Biochemist: The target is toxin YoeB from Candidatus Uhrbacteria bacterium.

Target sequence: MPPEILRITEKKHIIPYLEARQLMQQYEKVKAQLLSGDTFRTSFKELNPQNSGIWSFRINKQFRAHSIFNGNTLRVYKIDNHQ

Starting minibinder: MPISEQDRAIILRLLSEFFPDERRADLERFVDQNVTAETRARVIAYLRRALAGDDDFTLDDFEAFLRRL

Structural biologist: The structures and the effects of every edit are computed predictions, not measurements.

Biochemist: What does E17L do in the binder's first helix?

Structural biologist: Predicted binding is much weaker. E17 hydrogen-bonds to and packs against target Y77, and forms a salt bridge with target K78. Leucine can make neither polar interaction, which may be why no reliable bound arrangement emerges.

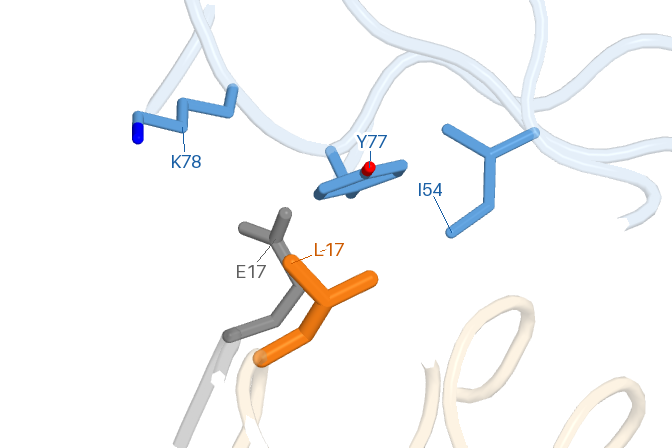
E17L near target I54, Y77 and K78, with the old side chain gray, the new one orange and target residues blue. The close-ups each come from a single predicted structure, whose polar contacts are dashed; the text follows the consensus of the predictions, so the two can differ.

Biochemist: And A52I, in the third helix?

Structural biologist: The modelled interaction gets much stronger. Isoleucine keeps alanine's backbone hydrogen bond to target R75 and adds packing against target N70, probably covering surface that a methyl group cannot reach. Elsewhere, binder E17 gains a hydrogen bond to target H66, and binder A50 a backbone one to target K11. A52I is carried forward.

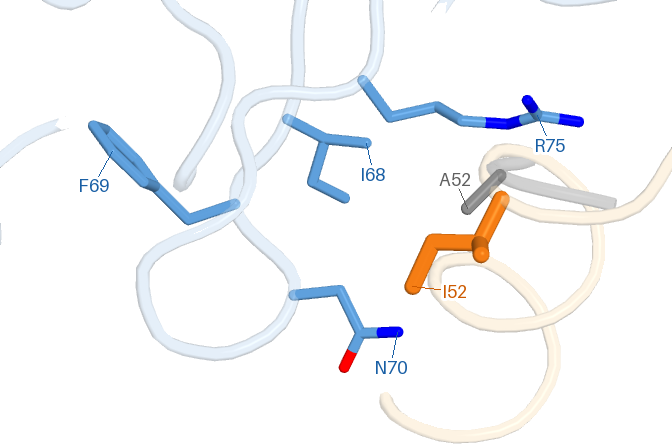
A52I beside target I68, F69, N70 and R75.

Biochemist: How does E17F compare with that design?

Structural biologist: Its predicted effect is negative. Phenylalanine rests against target K11 and Y77, but glutamate's hydrogen bonds to target H66 and Y77 and its salt bridge with K78 are gone. Aromatic packing apparently cannot replace them.

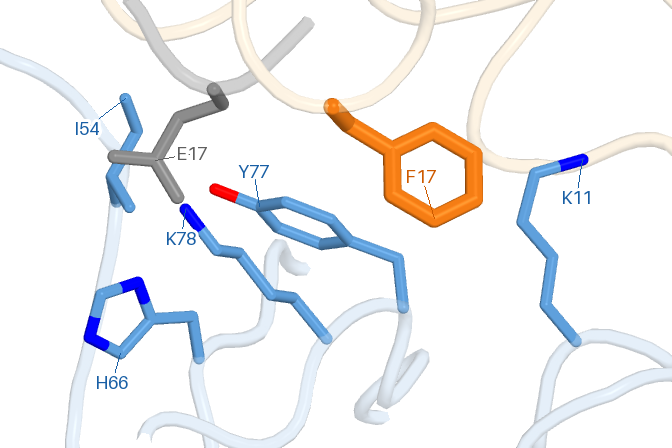
E17F with target K11, H66, Y77 and K78.

Biochemist: What about L51I?

Structural biologist: Predicted binding is stronger. Both residues pack against target I68 and Y77 and hydrogen-bond through their backbone to target K11. The gains are next door, where binder I52 now lies against target I68, R75 and Y77, though binder R13 and E17 shed some contacts. Branching closer to the backbone may seat this end of the helix more snugly. L51I joins A52I in the best design so far.

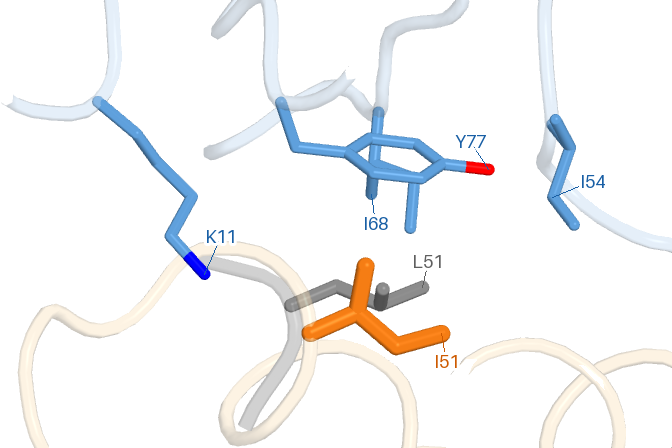
L51I among target K11, I54, I68 and Y77.

Biochemist: What happens with E17I?

Structural biologist: The modelled interaction gets far weaker. Isoleucine touches target I54 and Y77, but has no carboxylate to bond with Y77 or pair with target K78, which is the likely cost. Binder R48 also trades its hydrogen bonds to the backbone of target N51 and S52 for one to F69.

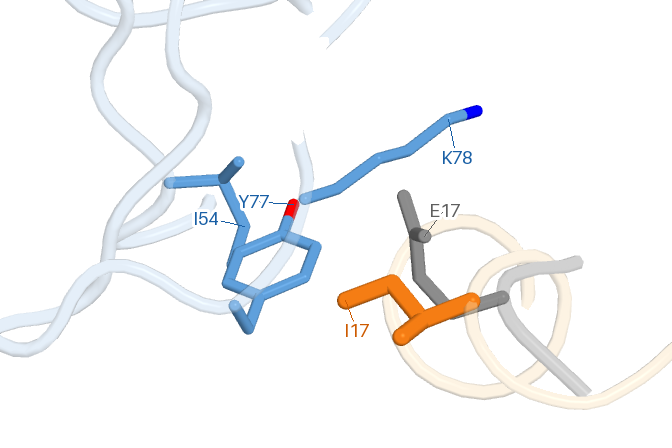
E17I near target I54, Y77 and K78.

Biochemist: And I10L, in the first helix?

Structural biologist: The predicted effect is strongly negative. Leucine keeps isoleucine's packing on target N51 and S52 and even reaches P49, so packing alone doesn't explain it. Binder R13 now sits close to target K78, and repulsion between those positive charges may contribute.

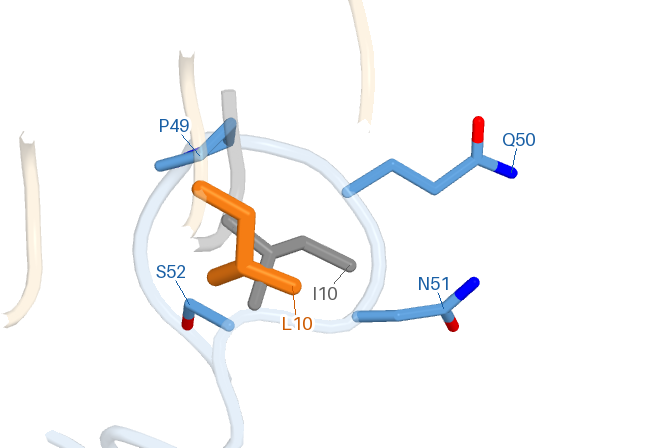
I10L beside the target loop from P49 to S52.

Biochemist: What does reversing a charge with E17K do?

Structural biologist: It leaves predicted binding much weaker. Lysine still leans on target Y77, but loses glutamate's hydrogen bond to it and cannot form a salt bridge with the positive target K78. Again, the acidic group seems to be what matters.

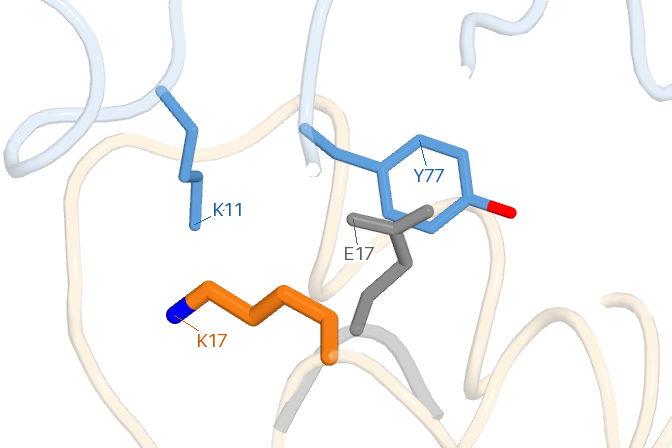
E17K near target K11 and Y77, with the old binder overlaid on the new pose.

Biochemist: How do L14E and I52V fare together?

Structural biologist: The modelled interaction gets much weaker, with no dependable placement of the binder. L14E puts a charge where leucine met the hydrophobic target I54, while I52V shortens a side chain that packed on target I68, R75 and Y77. Either could be responsible.

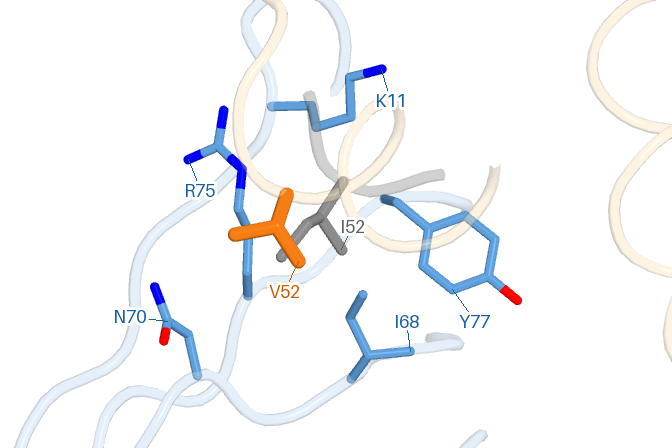
I52V with target I68, N70, R75 and Y77.

Biochemist: And Q6L with I10T?

Structural biologist: Predicted binding is weaker. Leucine replaces glutamine's hydrogen bond to the backbone of target Q50 with simple packing. The smaller, more polar threonine touches target S52 but loses isoleucine's contact with N51. Both plausibly loosen the hold on this loop, but their shares can't be separated.

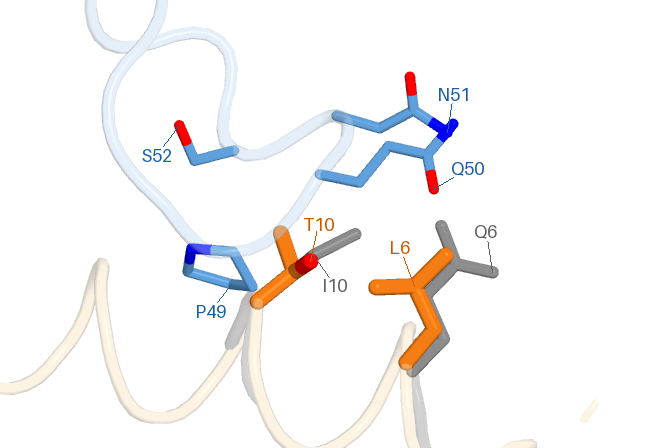
Q6L and I10T along target P49, Q50, N51 and S52.

Biochemist: What about I3V and G53S, both in binder loops?

Structural biologist: Together their predicted effect is positive. Neither residue at position 3 has a lasting target contact, and serine keeps glycine's backbone hydrogen bond to target K11. Binder D54 regains a hydrogen bond to the backbone of target K12. Serine, being less flexible than glycine, might steady that loop, but neither edit can be credited alone. Both enter the best design so far.

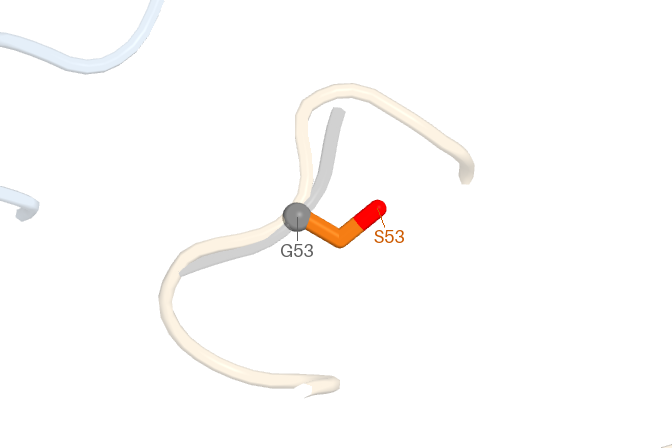
G53S, with no target residue close enough to be drawn.

Biochemist: What does E22S do in the second helix?

Structural biologist: Predicted binding is essentially unchanged. Neither glutamate nor serine makes steady contact with the target, so removing this charge seems to matter little. The edit is not kept.

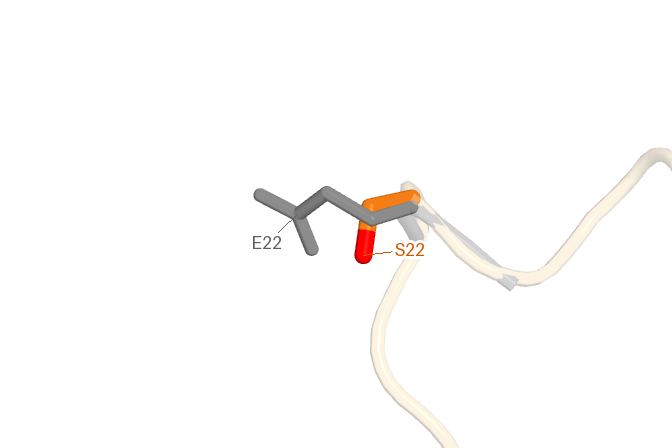
E22S, with no target residue near enough to show.

Biochemist: How about Q6H with I51D?

Structural biologist: The pair has a strongly negative predicted effect, and no convincing complex forms. Binder Q6 only grazed target Q50 and N51, whereas binder I51 packed against target I68 and Y77. Putting a charge on that hydrophobic patch looks costly, though this design alone can't assign the loss.

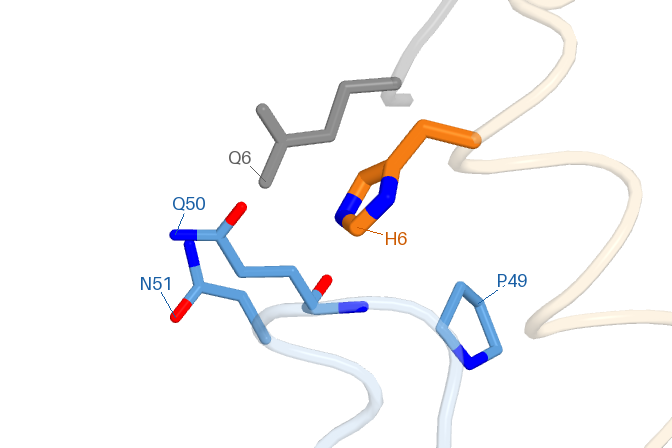
Q6H near target P49, Q50 and N51.

Biochemist: And Q6H by itself?

Structural biologist: The modelled interaction stays about the same. Histidine packs on target Q50 and hydrogen-bonds to its backbone, where glutamine hardly reached, yet brings no clear gain and is not kept. Its tolerance here points to I51D as the cause of the pair's loss.

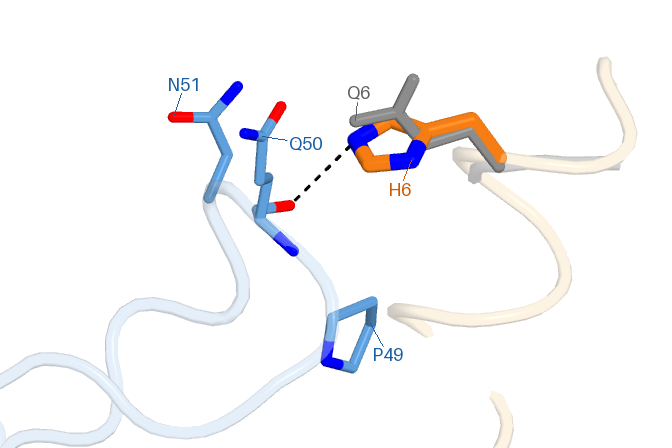
Q6H on its own beside target P49, Q50 and N51.

Biochemist: What happens on going back with I51L?

Structural biologist: Predicted binding is far weaker. Leucine retains isoleucine's contacts with target K11, I68 and Y77, but binder E17 loses its hydrogen bond to Y77, and binder I52 no longer packs on that ring. This agrees with L51I, and suggests that the shape at position 51 helps position other binder residues around the tyrosine.

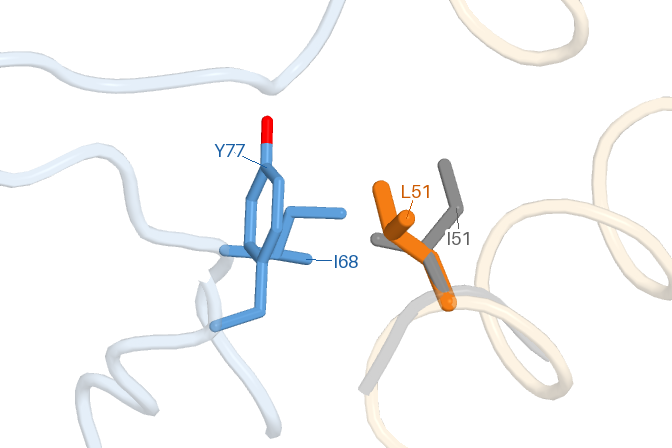
I51L against target I68 and Y77.

Biochemist: And R13K with F18L?

Structural biologist: The predicted effect is about neutral. Lysine packs on target P49 and I54 as arginine does, presumably through its similar hydrocarbon stem, and position 18 has no consistent target contact either way. Neither edit is carried forward.

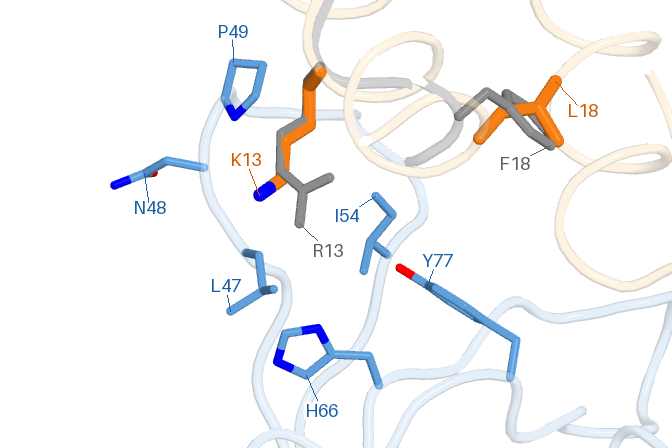
R13K and F18L with target L47, P49, I54 and Y77.

Biochemist: What do E17R and D54Q do?

Structural biologist: The modelled interaction gets much weaker, and the binder's placement becomes uncertain. The edits remove the acids behind binder E17's salt bridge with target K78 and binder D54's with target R75. D54 also packed on target K12 and hydrogen-bonded to its backbone. The earlier position 17 edits make E17R a suspect, but D54Q's share is unknown.

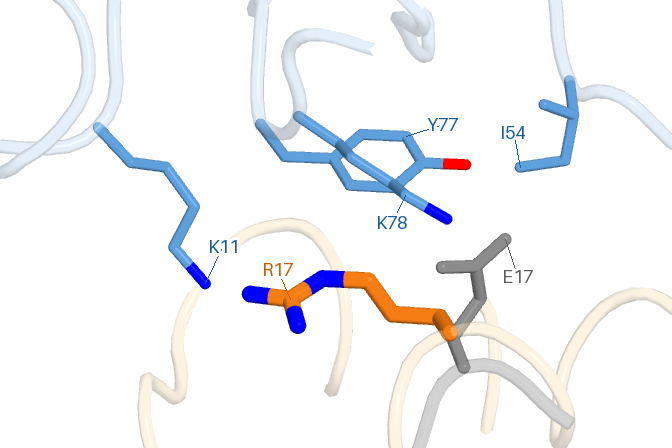
E17R near target K11, I54, Y77 and K78.

Biochemist: Which design is best overall?

Structural biologist: The one carrying I3V, L51I, A52I and G53S. Its predicted binding is much stronger than the starting design's, and its interface is modelled with confidence.

Final sequence: MPVSEQDRAIILRLLSEFFPDERRADLERFVDQNVTAETRARVIAYLRRAIISDDDFTLDDFEAFLRRL

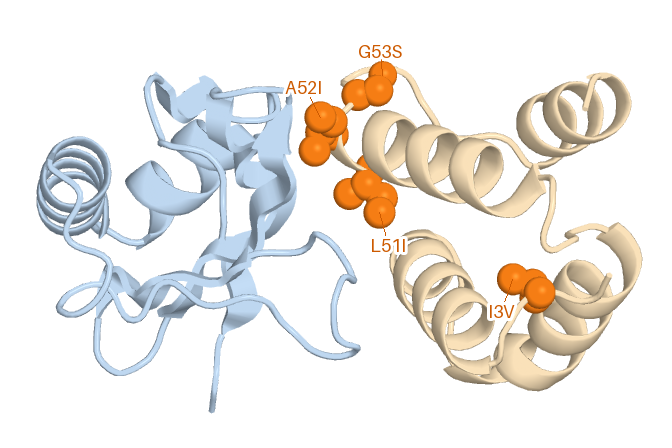
The whole final complex, with the target pale blue, the binder pale orange and side chains that differ from the start as orange spheres.

Biochemist: So what does this target want from a binder?

Structural biologist: The predictions favor isoleucines at binder positions 51 and 52, packed against target I68 and Y77, with their backbones hydrogen-bonded to target K11 and R75 respectively. They also favor glutamate at 17, pairing with target Y77 and K78, and isoleucine over leucine at 10, against target N51 and S52.

The modelled interface further uses binder L14 on target I54, binder R48 bonding to the backbone of target N51 and S52, and binder D54 pairing with target R75, though none of these was edited alone. Valine at 3 and serine at 53 are favored as a pair, while positions 6, 13, 18 and 22 tolerate at least some change.

The predictions argue against hydrophobic or positive residues at 17, leucine at 10 or 51, and probably a negative charge at 51. Shape appears to matter as much as hydrophobicity, since even exchanging isoleucine for leucine can sharply weaken predicted binding.